# Design review: a nanobody against a stress-response A/B barrel protein

The starting design is a 124-residue nanobody that sits against a strand and neighbouring helices of a stress-response A/B barrel domain-containing protein from Clostridia.

Target sequence: MVRHIIFWTFSDKVNDSNRKEVLKMMSDSVKNLVGKIPGLIKAEIGENFADSDCDFVFYAEFERMENIPAFQVHPLHIAHKERSAPYVKTRFVADYVSE

Starting design: QVQLVESGGSLVQPGGSLRLSCAASGRGSSIFAIGWFRQAPGKEREFVAAINLFGGSTNYADSAKGRFTLSRDNTKNTVYLQMNSLKPDDTAVYYCAALLQNDDSPDPSKYDYWGQGTQVTVSS

Predicted starting complex, target first:
């Protein structure tokens, strides 16, 4: 099992009044990719509740390592990135293999 | 820390073409944008073009529009600058630079990491 995790911060376009809507949009958007992008087994958005430098997390599971570069260029993932781009500022990426 | 390596700079005749490459390593997946800048002798470093690697948008300086094209290889963490219809005024050292925040500024002071540069010379 291959795991792809991104720790995200919000851009200044996200505030208390729209945070729930933005998180729901991104969550629905990534969940809709499962079953449509080859090798993508699971995708989710989680809001961070720890007192730390991260606002939310993208968590994904893939069948094989080569599924990650294919995911990066897939039109549906590109559309997700375009939808999300106004609301994100920084990221930190981890990819690893786990049983 | 991000490391950037430019390549592809050469001597070409006016009207010729070159393709520059910018290969990123060391936290390369944290890069939001790659920008190209150039500096001719005795001049300030100027913006040429930038590509946002997350949203896919591109931005070109007026001097580059219609002649230069950005592209990327997602499998190699590499950005290319295709330069066509080259003019003597395009002679400069070309630098790639990386931006670790979701910003599209043409201001060189906003870029976090820089390559060492590759020389482009357009002369008959």
């Amino acid at each position: 099992m291959v795991r792809h995790i991104i720790f995200w911060t919000f851009s200044d376009k996200v505030n208390d009044s729209n945070r729930k809507e933005v998180l729901k949009m991104m969550s629905d958007s990534v969940k809709n990719l499962v079953g449509k992008i080859p090798g993508l087994i699971k995708a989710e958005i989680g809001e961070n509740f720890a007192d730390s430098d991260c606002d939310f997390v993208f968590y994904a599971e893939f069948e094989r390592m080569e599924n990650i570069p294919a995911f990066q260029v897939h039109p549906l993932h590109i559309a997700h990135k375009e939808r999300s781009a106004p609301y994100v500022k920084t990221r930190f990426v981890a990819d690893y293999v786990s049983e | 820390q991000v490391q950037l390596v430019e390549s592809g700079g050469s001597l070409v005749q006016p009207g010729g073409s070159l393709r520059l490459s910018c290969a990123a390593s060391g936290r390369g997946s944290s890069i939001f944008a790659i920008g190209w800048f150039r500096q001719a002798p005795g001049k300030e470093r100027e913006f040429v073009a930038a590509i946002n690697l997350f949203g896919g948008s591109t931005n070109y300086a007026d001097s580059a529009k219609g002649r230069f094209t950005l592209s990327r290889d997602n499998t190699k963490n590499t950005v290319y600058l295709q330069m066509n219809s080259l003019k003597p005024d395009d002679t400069a050292v070309y630098y790639c630079a990386a931006l670790l925040q979701n910003d599209d500024s043409p201001d060189p002071s906003k870029y976090d990491y820089w390559g060492q540069g590759t020389q482009v010379t357009v002369s008959s």

All structures and binding effects described here come from computation, not measurement. Numbering is sequential along each chain rather than following an antibody scheme.

In CDR1, the backbones of binder Ser29 and Ile31 hydrogen-bond to target Arg91, while Phe32 lies against target Trp8. CDR2 also reaches Trp8 through Phe54, CDR3 contributes hydrogen bonds from Asn102, and framework Asn74 rests on target Val73. Each trial applies swaps to the incumbent, the best design so far.

## Trial 1

The swaps are Phe32Met, Gly55Ser and Asn102Asp. Phe32 packs against target Trp8, Lys89, Thr90 and Arg91, Gly55 grazes Glu82, and Asn102 hydrogen-bonds to the backbone of Ala85, Val88 and Lys89. Predicted affinity is compromised, and no reliable pose emerges. Aspartate lacks asparagine's side-chain hydrogen-bond donor, one possible cause.

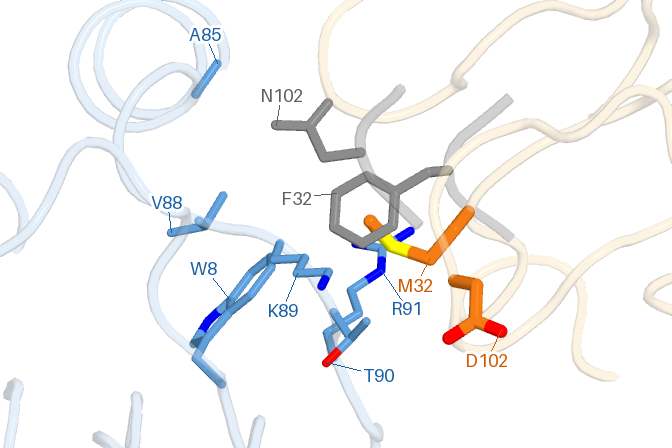
Phe32Met and Asn102Asp near target Trp8 and Lys89, with old side chains gray, new ones orange and target residues blue. Here and below, any dashes link polar atoms that lie close in one sampled model; the text counts only contacts that most of the models share.

## Trial 2

Phe54Gly removes a ring lying against target Trp8, Lys81, Ala85 and Val88, and Asn102Asp again alters the CDR3 hydrogen bonder. This variant is the weaker predicted binder. Its placement is uncertain, and either lost packing or lost hydrogen bonds could be responsible.

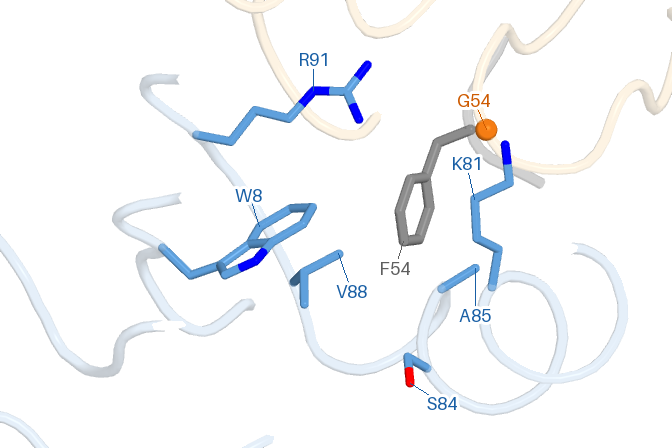
Phe54Gly, laid onto the earlier pose, near target Trp8 and Ala85.

## Trial 3

Phe32Lys puts a charge beside target Trp8, while Gly55Ala and Leu100Gly change light contacts with Glu82 and Lys89/Thr90, respectively. Modelled binding worsens. No dependable pose results, though repulsion between lysine and target Lys89 and Arg91 is plausible.

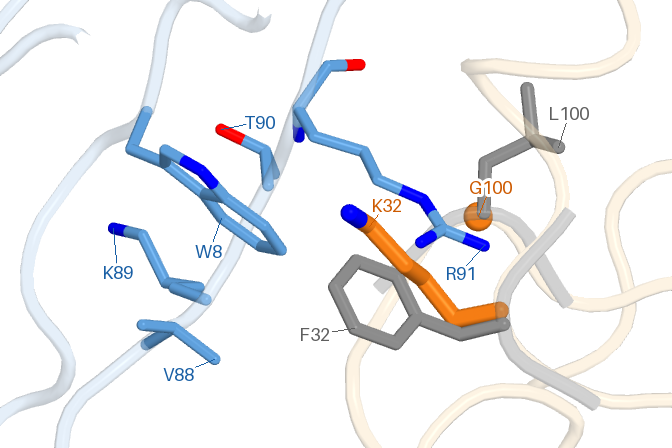
Phe32Lys and Leu100Gly, laid onto the earlier pose, near target Lys89 and Arg91.

## Trial 4

Phe54Leu alone replaces the ring against target Trp8 and Val88 with a branched aliphatic group. It seems to hurt predicted binding, leaving the pose unresolved. Hydrophobicity apparently is not enough here, and the site probably needs a broad, flat ring.

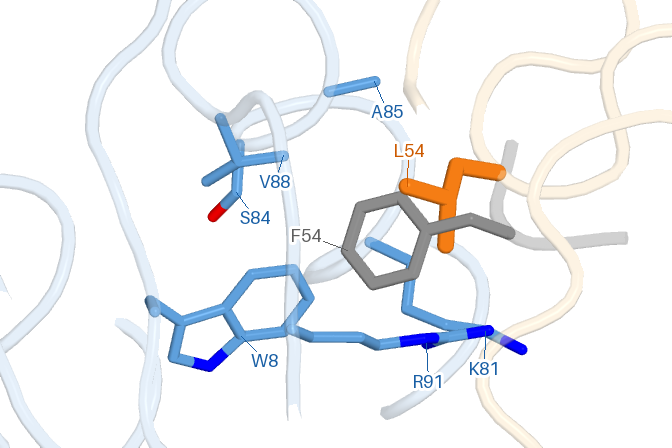
Phe54Leu near target Trp8, Ala85 and Val88.

## Trial 5

Phe32Gln and Phe54Ser make both residues flanking target Trp8 polar. Computed affinity worsens. No convincing complex forms in the model, perhaps because Trp8 loses its nonpolar cover.

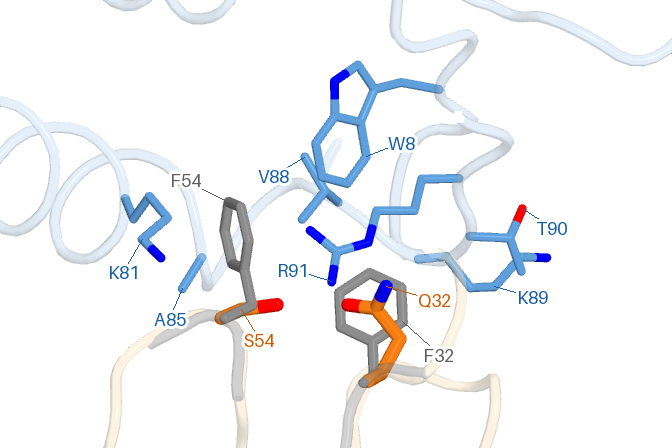
Phe54Ser and Phe32Gln, laid onto the earlier pose, near target Trp8.

## Trial 6

Ser29Ile enlarges a CDR1 residue whose backbone bonds to target Arg91. Expected affinity is compromised, with no trustworthy pose. The contacts do not explain this, though branching close to the backbone may distort the loop.

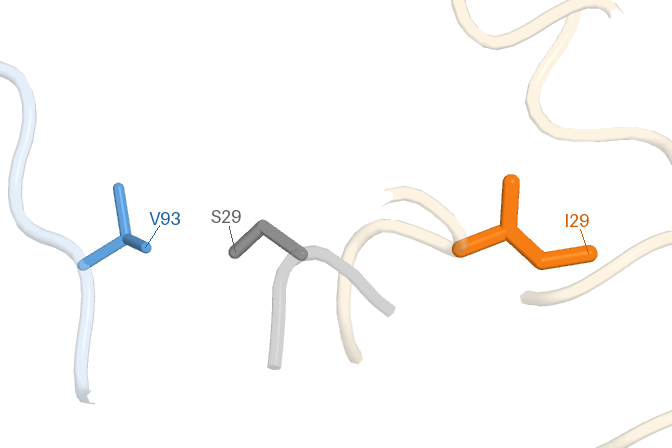
Ser29Ile, laid onto the earlier pose, near target Val93.

## Trial 7

Phe54Tyr adds a hydroxyl to the ring against target Trp8, while Leu100Ile and Gln101Pro change CDR3 residues that skim Lys89 and Thr90. The variant is predicted to be neither stronger nor weaker, so the starting design stays. Tyr54 keeps the packing and hydrogen-bonds to target Ser84, and binder Ser30 gains a bond to the Arg91 backbone. The CDR3 swaps could be masking a benefit.

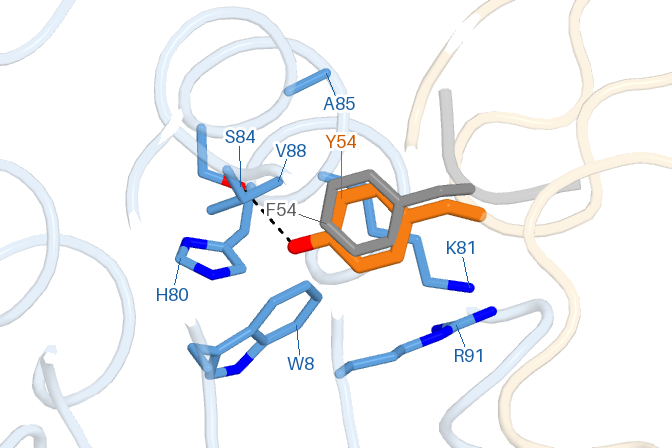
Phe54Tyr near target Trp8 and Ser84.

## Trial 8

Ser30Asp changes a CDR1 residue that only brushes target Arg91. Modelled binding improves, and this variant becomes the incumbent. Asp30 packs against target Phe92 and hydrogen-bonds to the backbone of Val93. Its carboxylate probably accepts a bond from the strand's backbone amide, extending the loop's hold.

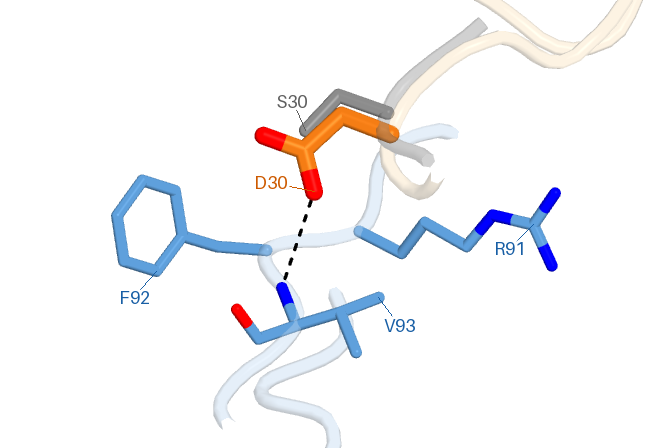
Ser30Asp near target Arg91, Phe92 and Val93.

## Trial 9

Ser29Phe alters a residue now touching target Val93 as well as Arg91, Asp30Ser restores the original serine beside Phe92, and Gln101Glu adds an acid near Lys89. Together they seem to hurt predicted binding. The pose is unreliable, and giving up Asp30 likely accounts for at least part of the loss.

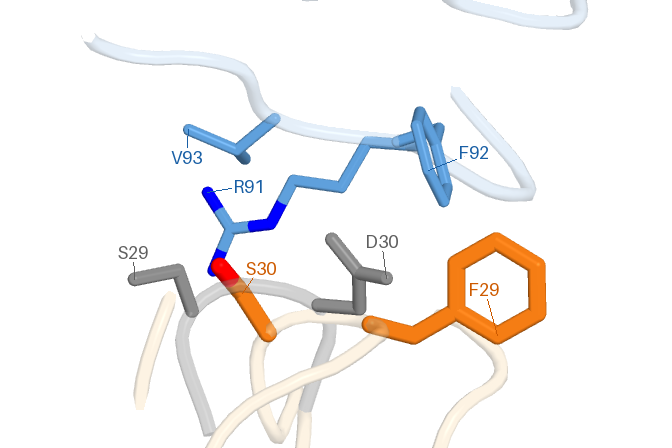
Asp30Ser and Ser29Phe near target Phe92 and Val93.

## Trial 10

Arg27Val and Leu53Met change glancing contacts with target Phe92 and Lys81, respectively, and Phe54Leu removes the ring beside Trp8. Computed affinity worsens sharply, and no credible pose remains. Leu54 was unfavorable alone, but the other swaps may add to the damage.

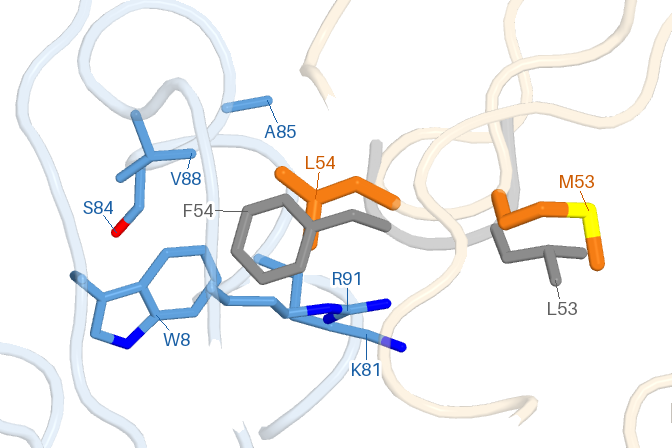
Phe54Leu and Leu53Met near target Trp8 and Lys81.

## Trial 11

Asp30Thr replaces the acid bonded to target Val93, and Phe54Leu again replaces the ring against Trp8. Predicted affinity is compromised. With no secure pose and Leu54 a known liability in these models, threonine's own effect is unclear.

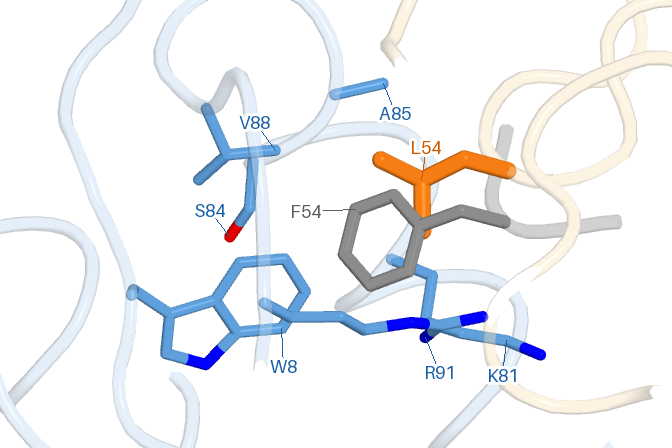
Phe54Leu near target Trp8, Ser84 and Val88.

## Trial 12

Arg27Met and Leu100Asn change residues at the fringe, near target Phe92 and Lys89/Thr90, respectively. This variant is the weaker predicted binder and cannot be placed with confidence. Such faint contacts do not explain the loss.

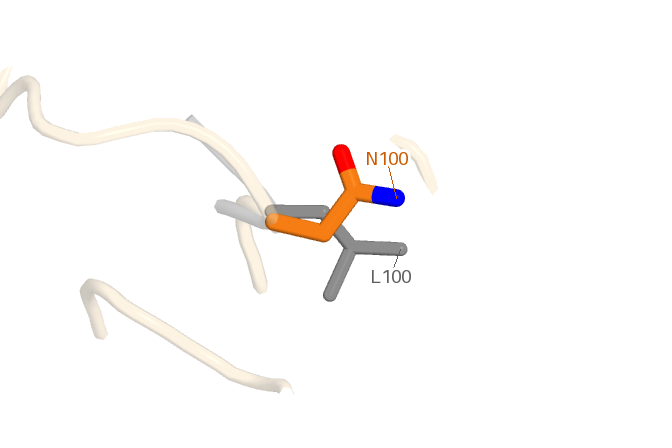
Leu100Asn, with no target residue close enough to be drawn.

## Trial 13

Phe32Leu trims the side chain against target Trp8 and Val88 through Arg91, and Leu100Gln makes a fringe contact with Lys89 polar. Modelled binding holds, and the incumbent stays. Leu32 keeps Trp8, Thr90 and Arg91 but leaves Val88 and Lys89. Binder Asn102 gains packing on Val88, while Ile31 loses its bond to Arg91. Position 32 apparently does not need a ring.

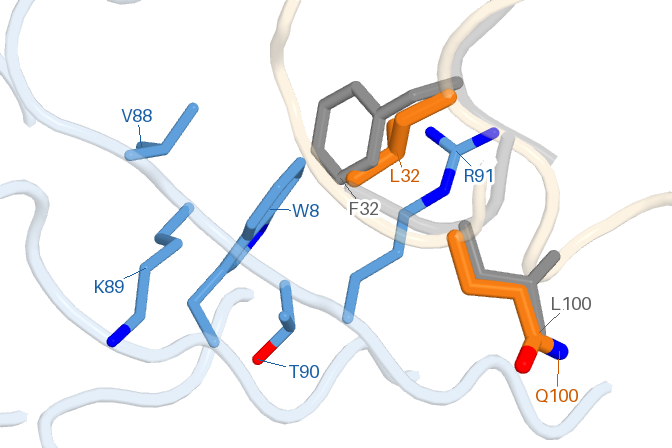
Phe32Leu and Leu100Gln near target Trp8 and Thr90.

## Trial 14

Ser29Tyr adds bulk beside target Val93, Phe32Val shortens the side chain against Trp8, and Gly55Asn fills out a position grazing Glu82 and Ala85. The combination seems to hurt predicted binding badly, leaving no firm pose. Valine may be too short to reach Trp8, but no swap is isolated.

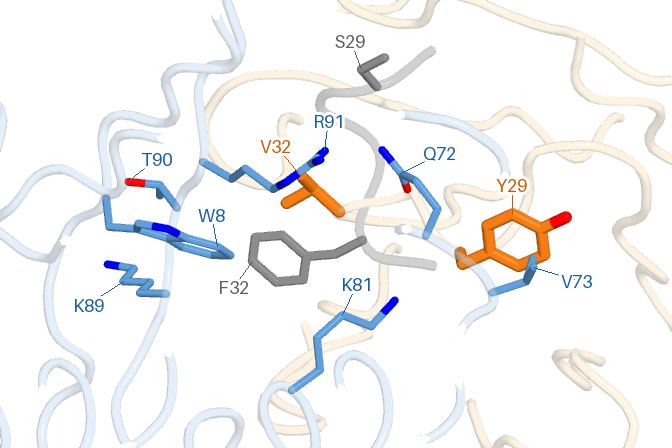
Phe32Val and Ser29Tyr near target Trp8 and Arg91.

## Trial 15

Ser29Gly removes a side chain touching target Val93, and Asp30Glu lengthens the acid beside Phe92. Computed affinity is maintained, so the incumbent stays. Gly29 keeps the backbone bond to Arg91 but loses Val93. Glu30 packs against Phe92 and Val93 and preserves the bond to the Val93 backbone, suggesting that either acid serves.

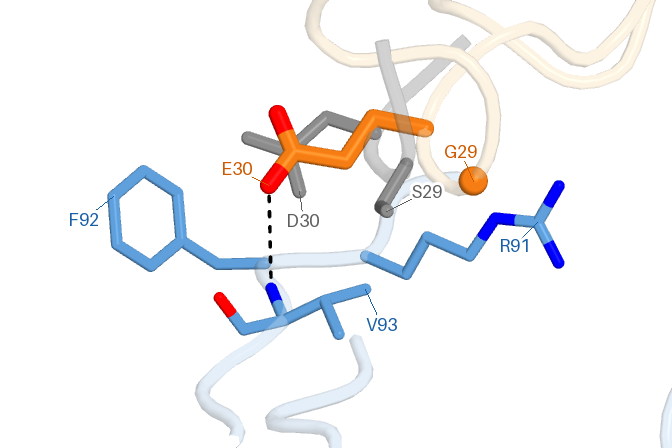
Asp30Glu and Ser29Gly near target Arg91, Phe92 and Val93.

## Trial 16

Asp30Asn neutralizes the acid bonded to target Val93, and Phe32Lys replaces the ring between Trp8 and Arg91. Expected affinity is severely compromised, with no well-defined pose. Both swaps make CDR1 more positive, which may sit poorly against target Lys89 and Arg91.

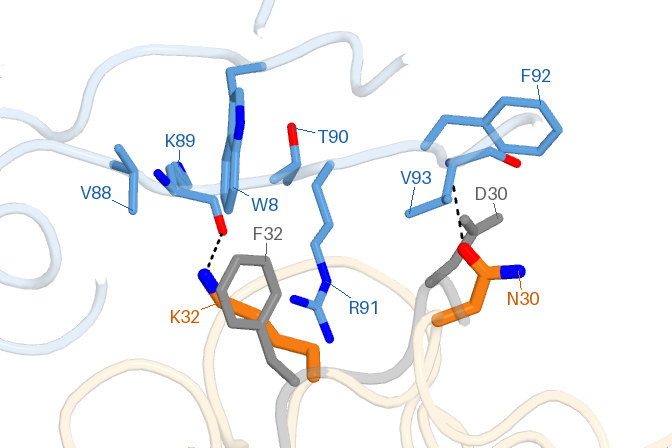
Phe32Lys and Asp30Asn near target Lys89, Arg91 and Val93.

## Trial 17

Phe32Met and Phe54Tyr change both rings that flank target Trp8. This variant is by far the stronger predicted binder and becomes the incumbent. Met32 packs against just Trp8 and Arg91, and Tyr54 retains its packing while hydrogen-bonding to Ser84. Binder Gln101 and Asn102 gain packing on target Lys89 and Val88, respectively, so flexible methionine may let CDR3 settle closer. Each swap appeared earlier in other company without a gain, and neither can take sole credit.

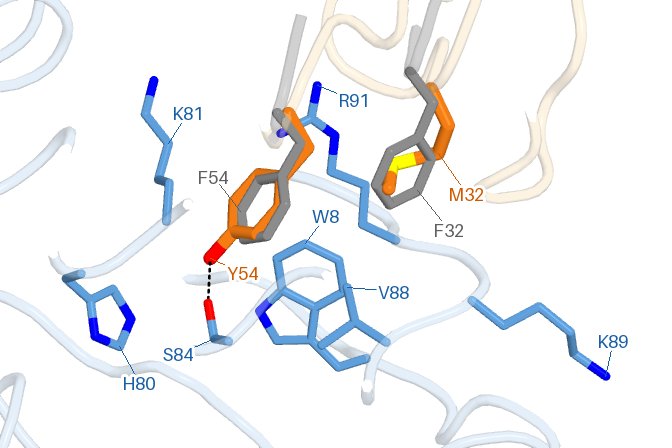
Phe54Tyr and Phe32Met near target Trp8, Ser84 and Arg91.

## Trial 18

Ser29Arg and Ile31Phe change the residues whose backbones bond to target Arg91, with Ser29 also touching Val93. Gln101Glu changes one lying against Lys89 and Thr90. Modelled binding improves, and all three swaps are kept. Arg29 retains its contacts and adds a salt bridge to target Asp95, while Phe31 keeps its backbone bond. Glu101 packs against Lys89 but leaves Thr90, and binder Asn102 loses its Val88 packing. The salt bridge is a plausible, though not isolated, source of the gain.

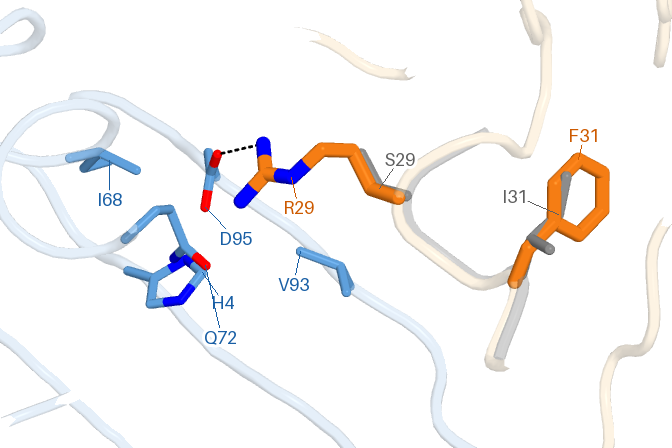
Ser29Arg and Ile31Phe near target His4, Val93 and Asp95.

## What this target wants

The best design carries Ser29Arg, Ser30Asp, Ile31Phe, Phe32Met, Phe54Tyr and Gln101Glu. It is predicted to bind far better than the start, with moderate confidence in the modelled interface.

Final design: QVQLVESGGSLVQPGGSLRLSCAASGRGRDFMAIGWFRQAPGKEREFVAAINLYGGSTNYADSAKGRFTLSRDNTKNTVYLQMNSLKPDDTAVYYCAALLENDDSPDPSKYDYWGQGTQVTVSS

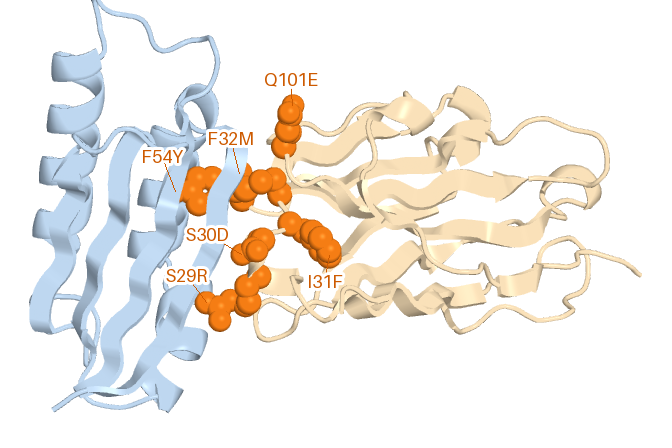
The final complex, with the target pale blue, the binder pale orange and side chains that differ from the start as orange spheres.

The predictions favor a CDR1 that follows the target strand, with backbone bonds from binder positions 29 and 31 to Arg91 and an acid at 30 meeting the Val93 backbone. Arginine at 29 can also reach target Asp95. Around target Trp8, they favor a nonpolar side chain at 32, whether methionine, leucine or phenylalanine, and an aromatic ring at 54, where tyrosine adds a bond to Ser84. Binder Asn102 ties CDR3 to the target backbone at Ala85, Val88 and Lys89 and is worth keeping.

The clearest swaps to avoid, each unfavorable alone, are leucine at 54 and isoleucine at 29. With less certainty, because they came only in combinations, the predictions also disfavor aromatics at 29, lysine, glutamine or valine at 32, tiny residues at 54, replacements for Gly55, and aspartate at 102.